Designing a minibinder against a bacterial CBS domain-containing protein

Target sequence: MTVLAYEIMTPSIKAVPQSWTMERLARFLTDNEITGSPVTDEHGDIVGIATLKDITEFRWNANRNDNDARLTPEEEQEARRLRMAIFEEMGKVPVEVRDIMTPSILSVDEQTPVRDIADIMMREHLHRIFVTKDKKITGIITTYDMLKLISDKELTSRCA

Starting binder: SFFSLEGLSREEYLQILANILHKIAERRMKDDPEKLRTFMKAIKYLKYMTDKEVMKLVRDILSQ

All structures here are computed, so every effect on binding is a prediction rather than a measurement.

What happens when the binder takes the changes K23Q and Y48F? K23 forms a salt bridge with target D54 and a hydrogen bond to the backbone of target I100, while Y48 rests against target L71.

Result: This candidate is a much poorer predicted binder than the start, with no reliable placement on the target. Glutamine lacks the charge for the salt bridge, a plausible cause, though the two changes cannot be separated.

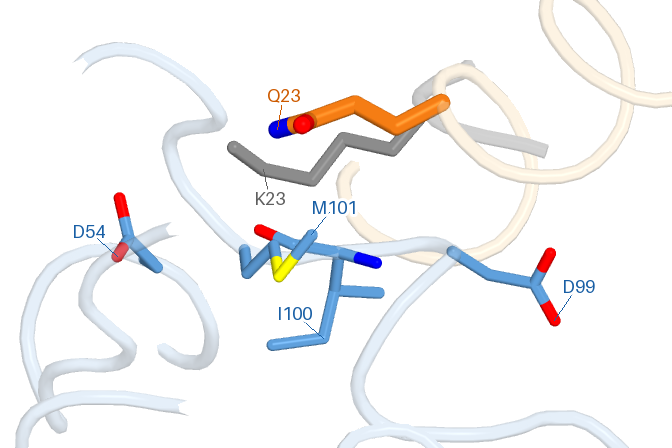
K23Q is overlaid near target D54 and I100, with the old side chain gray, the new one orange and target residues blue. Dashes in these pictures mark polar contacts in a single prediction; the text follows the consensus of the predictions, so the two can differ.

How does the starting binder fare with F3Y and Y45I? F3 lies against target L52 and T56, and Y45 covers target A79 and L82.

Result: The calculation strongly disfavors the pair and cannot settle on a bound arrangement. An added hydroxyl may suit the first, largely nonpolar patch poorly, or isoleucine may be too short to cover the second.

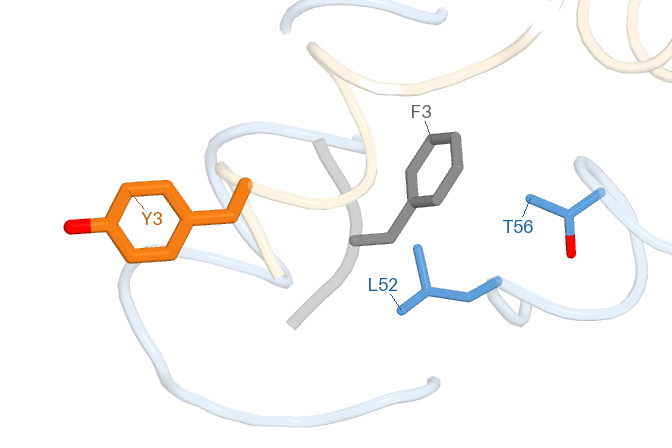
F3Y is overlaid beside target L52 and T56.

What about F2W, I16K, I20F and L62E together? Binder F2 touches target T30, I16 grazes target I55 and T56, I20 meets target I100, and L62 meets target M22.

Result: The modelled interaction gets far weaker, and the binder's position becomes uncertain. Two hydrophobic side chains gain charges and two grow bulkier, any of which could spoil the fit.

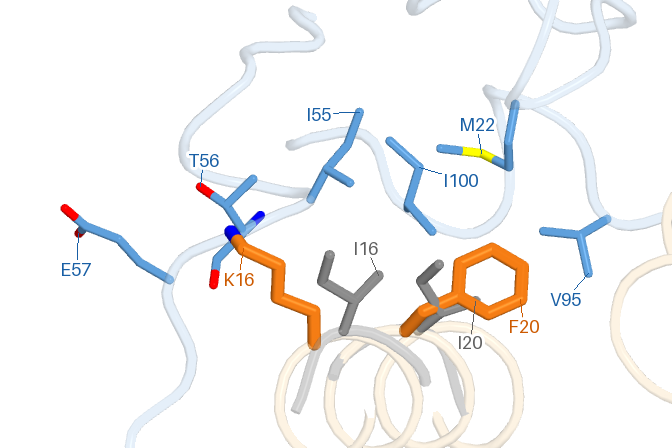
I20F and I16K are overlaid near target I55, T56 and I100.

What do Q15Y, T38L, F39M and Q64K do? Binder Q15 lies against target W60, and F39 against target I86 and E89. T38 only brushes target L82 and A85, as Q64 does target E23.

Result: The set is predicted to weaken binding and yields no trustworthy complex. Losing the ring at 39 may matter, but no single change can be blamed.

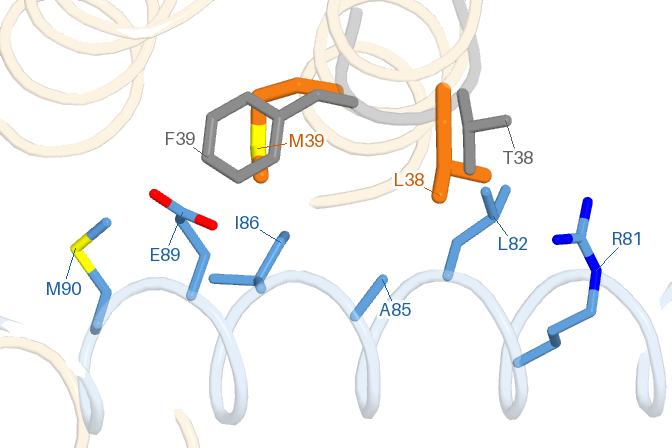
F39M and T38L are shown with target L82, A85, I86 and E89.

What follows from R27N alone? Binder R27, in the first helix, reaches across target D99 and P103 and hydrogen bonds to the backbone of target M101.

Result: The change is favored by the calculation, and this candidate becomes the running best. N27 keeps the bond to M101 and adds one to the backbone of D99. A short amide can both donate and accept hydrogen bonds, which probably suits this exposed backbone better than a long, flexible arginine. Other contacts adjust too, with binder F2 and N19 settling against target I55.

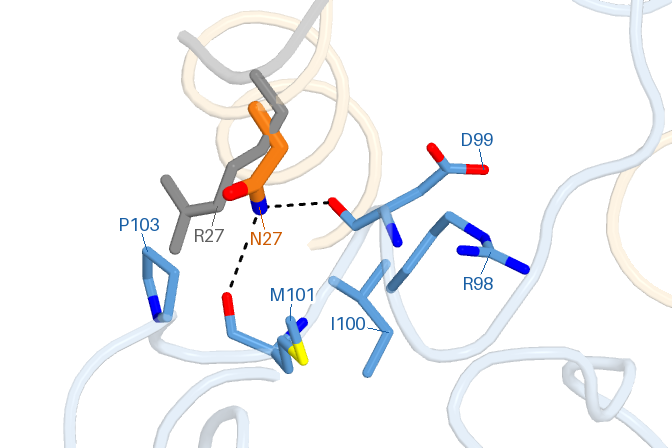
R27N is shown beside target D99, M101 and P103.

With N27 in place, how does I16L compare? Binder I16, also in the first helix, just skims target I55.

Result: This candidate is a poorer predicted binder. L16 still makes only glancing contact, with target I55 and T56, while binder F2, F3 and Q15 lose their contacts with target I55, M22 and F58, respectively. The cost may therefore be indirect, through how the neighboring residues sit.

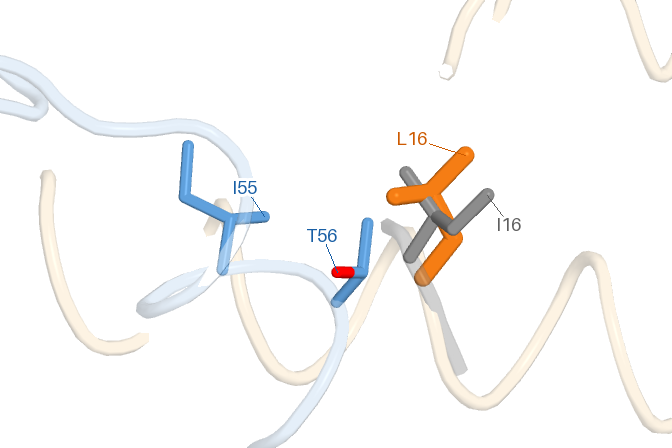
I16L is shown next to target I55 and T56.

What does L46I do in the second helix, where the binder's leucine only grazes target I86?

Result: The modelled interaction gets weaker. I46 grazes the same residue, but the binder shifts, pulling F2 from target I55 and T56, and Q15 from target F58. Branching closer to the backbone may alter how the helices fit together.

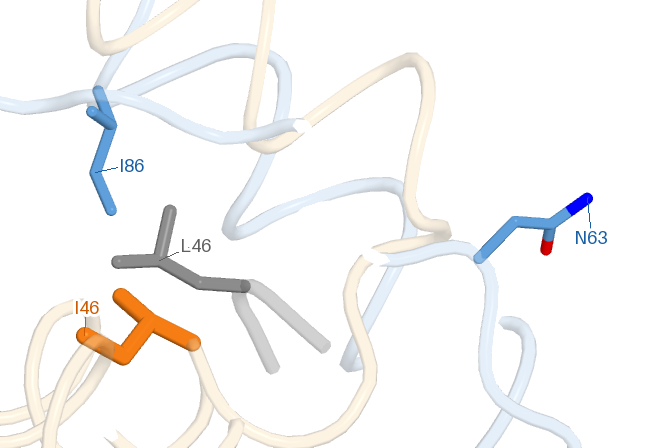
L46I is shown with target N63 and I86.

How do L8M, E12Q, Q15N and I24V work out together? Binder L8 and E12 have no lasting target contact, and Q15 now leans on target F58. I24 meets target M90 and V95, and its backbone hydrogen bonds with that of target D99.

Result: The combination is predicted to strengthen binding, and all four changes enter the running best. N15 hydrogen bonds to the backbone of target T56, E57, R59 and W60 while nestling against F58 and W60. V24 keeps the isoleucine's contacts, and M8 and Q12 remain unengaged. The shorter amide fitting this target loop is the likeliest explanation, although Q15N is never tried alone.

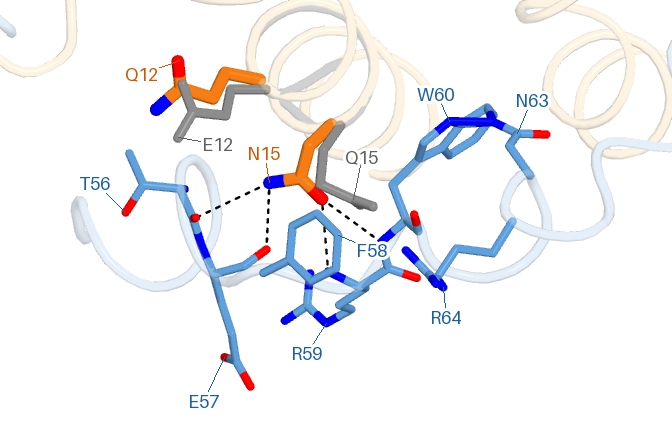
Q15N and E12Q are shown along target T56, E57, F58, R59 and W60.

What happens when F2Y is paired with L46I? Binder F2, in the opening loop, lies against target L52, I55 and T56, and L46 now contacts target W60.

Result: The pair makes a better predicted binder and joins the running best. I46 stays against W60, while Y2 leaves the old patch and only brushes target E23 and R27. These contacts do not explain the gain. L46I was disfavored alone on an earlier design, so either F2Y offsets it or its effect depends on context.

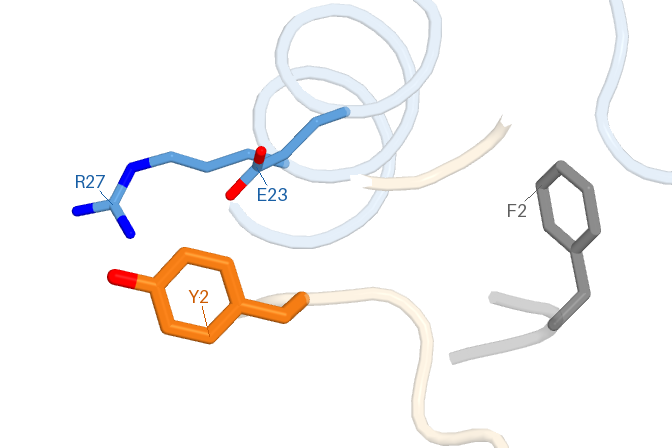
F2Y is overlaid near target E23 and R27.

What does N27W do at the binder position that hydrogen bonds to the backbone of target D99 and M101?

Result: Binding is predicted to weaken greatly. The binder docks differently, with W27 against target V93 and P94. The large ring probably cannot fit where the small amide sits or reproduce its bonds.

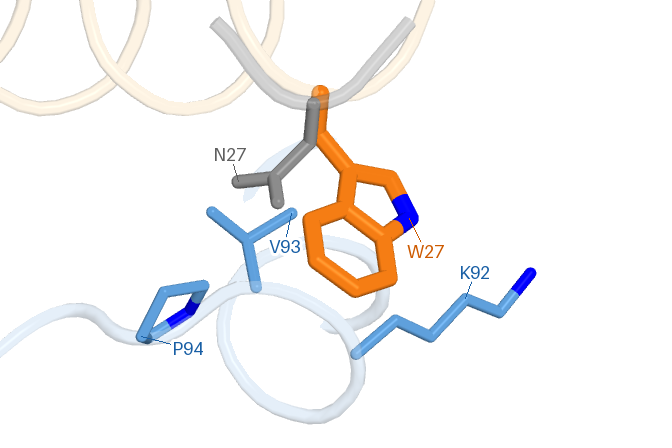
N27W is overlaid near target K92, V93 and P94.

How does V24M fare? Binder V24 touches target M90 and shares a backbone hydrogen bond with target D99.

Result: It is disfavored by the calculation. M24 keeps both interactions and also presses against target E89 and D99, but binder L21 loses contact with M90. The longer side chain may crowd its neighbor at a site that accommodates valine or isoleucine.

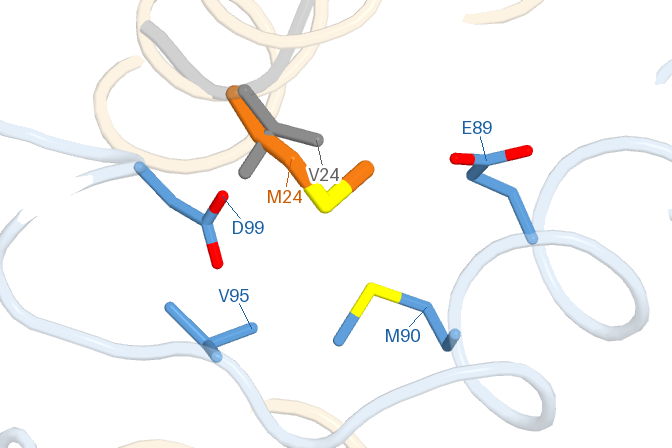
V24M is shown among target E89, M90, V95 and D99.

What is the effect of Y48I, at the end of the second helix, where the binder's tyrosine rests on target L71?

Result: Predicted binding is about the same, and the running best stands. I48 meets target A79 and R83, and binder Y45 takes over L71, so the contacts seem to be traded evenly. The ring at 48 looks dispensable, which points to K23Q as the likelier problem in the first candidate.

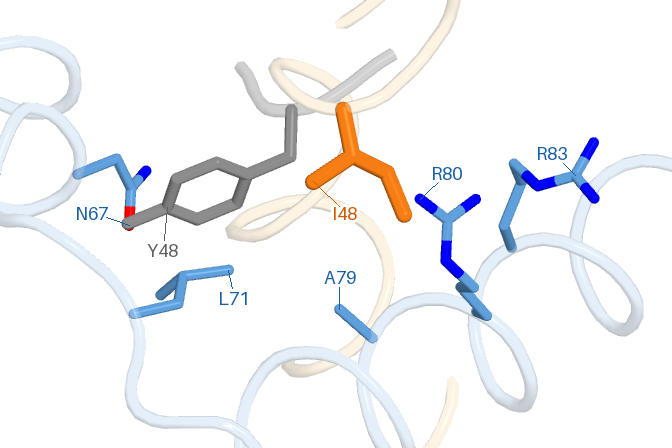
Y48I is shown with target L71, A79 and R83.

What about T38V with E53D? Binder T38 skims target L82, and E53, in the third helix, forms a salt bridge with target R83 and touches target F87.

Result: The modelled interaction is essentially unchanged, and neither change is kept. V38 stays marginal and D53 preserves both contacts, suggesting that either acid can reach the arginine.

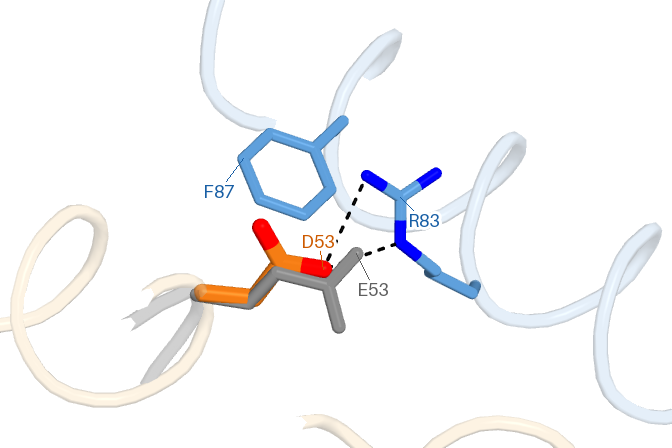
E53D is shown beside target R83 and F87.

How does the running best respond to S1Y, N15V, K41L and S63R? Binder S1 and S63 lightly touch target T30 and E23, respectively. N15 bonds to the target backbone around F58, and K41 forms a salt bridge with target E78.

Result: This candidate is a far poorer predicted binder and sits differently on the target. Y1 meets target A26, but V15, L41 and R63 have no persistent partners. Nonpolar side chains cannot supply the bonds of N15 or the charge of K41, so either loss could be responsible.

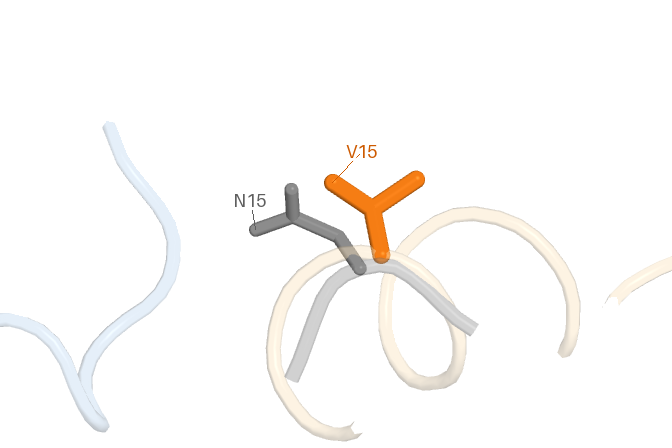
N15V is overlaid, with no target residue near enough to draw.

What comes of E11D, where the binder's glutamate hydrogen bonds to target N63?

Result: The calculation shows no clear preference, and E11 stays. The shorter aspartate gives up the bond and lies against target W60, apparently an even exchange.

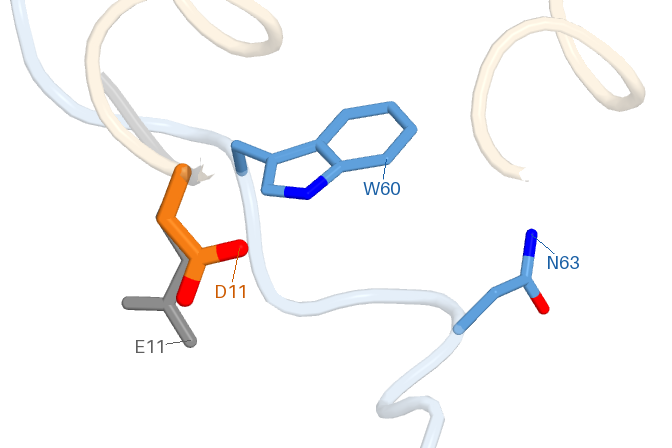
E11D is shown with target W60 and N63.

What does K47I do, given that the binder's lysine lies along target W60?

Result: Predicted binding holds about level, and the change is not adopted. I47 also contacts W60, suggesting that the lysine's hydrocarbon stem matters more here than its charge.

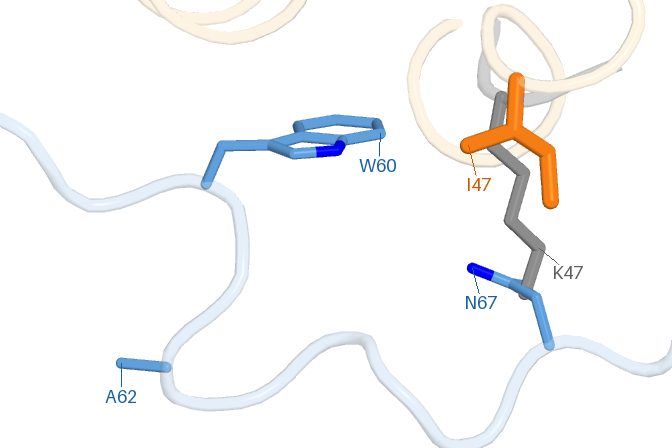
K47I is shown near target W60, A62 and N67.

What happens with V24R, R28Y, L57I and Q64T? Binder V24 meets target M90, R28 forms salt bridges with target E89 and D99, and L57 touches target F87. Q64 now hydrogen bonds with target T21 and V95.

Result: The set is heavily disfavored by the calculation, which finds no dependable binding mode. Placing a long, charged residue in the compact site at 24 and removing the charge at 28 are both plausible causes.

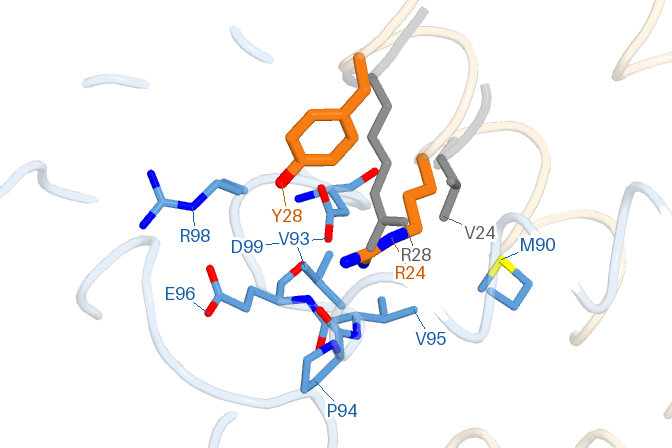
V24R and R28Y are overlaid near target M90, V93, V95 and D99.

How do N27D, Y45D, I46V and L57Q compare? Binder N27 bonds to the backbone of target D99 and M101, Y45 covers target A79 and L82, I46 meets target W60, and L57 meets target F87.

Result: The modelled interaction gets much weaker, and the binder takes another position. D27 touches target V93, while the other three lose steady contact. Aspartate lacks asparagine's hydrogen bond donor and may be repelled by D99, but the reduced hydrophobic surface elsewhere could matter as much.

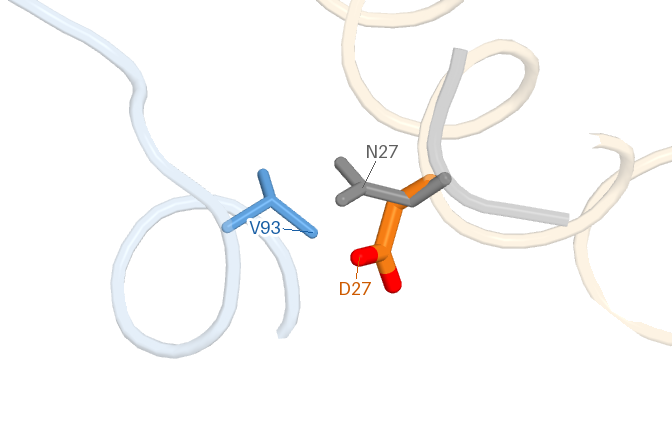
N27D is overlaid beside target V93.

The best design overall carries F2Y, L8M, E12Q, Q15N, I24V, R27N and L46I. It is a far better predicted binder than the start, with a confidently modelled interface.

Final binder: SYFSLEGMSREQYLNILANILHKVAENRMKDDPEKLRTFMKAIKYIKYMTDKEVMKLVRDILSQ

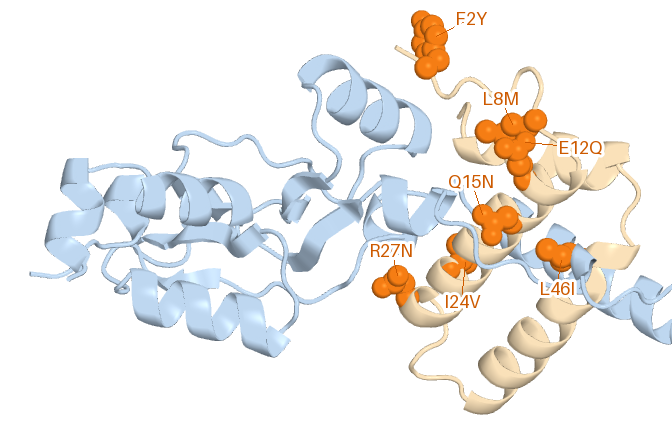
The final complex shows the target in pale blue, the binder in pale orange and the changed side chains as orange spheres.

Against this target, the predictions favor short, neutral amides facing exposed backbone. Binder N27 fills that role at target D99 and M101, and N15, with less direct evidence, along target T56 to W60. The favored design also keeps complementary charges, pairing binder K23 with target D54, R28 with E89 and D99, K41 with E78, and an acid at 53 with R83.

Hydrophobic side chains carry much of the remaining modelled interface. Binder F3 meets target A26 and L52; L21, V24 and I61 gather around target M90; F39, A42 and Y45 cover the target helix from A79 to E89; and I46 and L57 meet target W60 and F87. Binder positions 11, 38, 47 and 48 tolerate some substitution.

The predictions argue against bulk at binder position 27, a long side chain at 24 and leucine at 16. Removing salt bridges or putting charges on hydrophobic contacts also looks costly, though that evidence comes only from combined changes.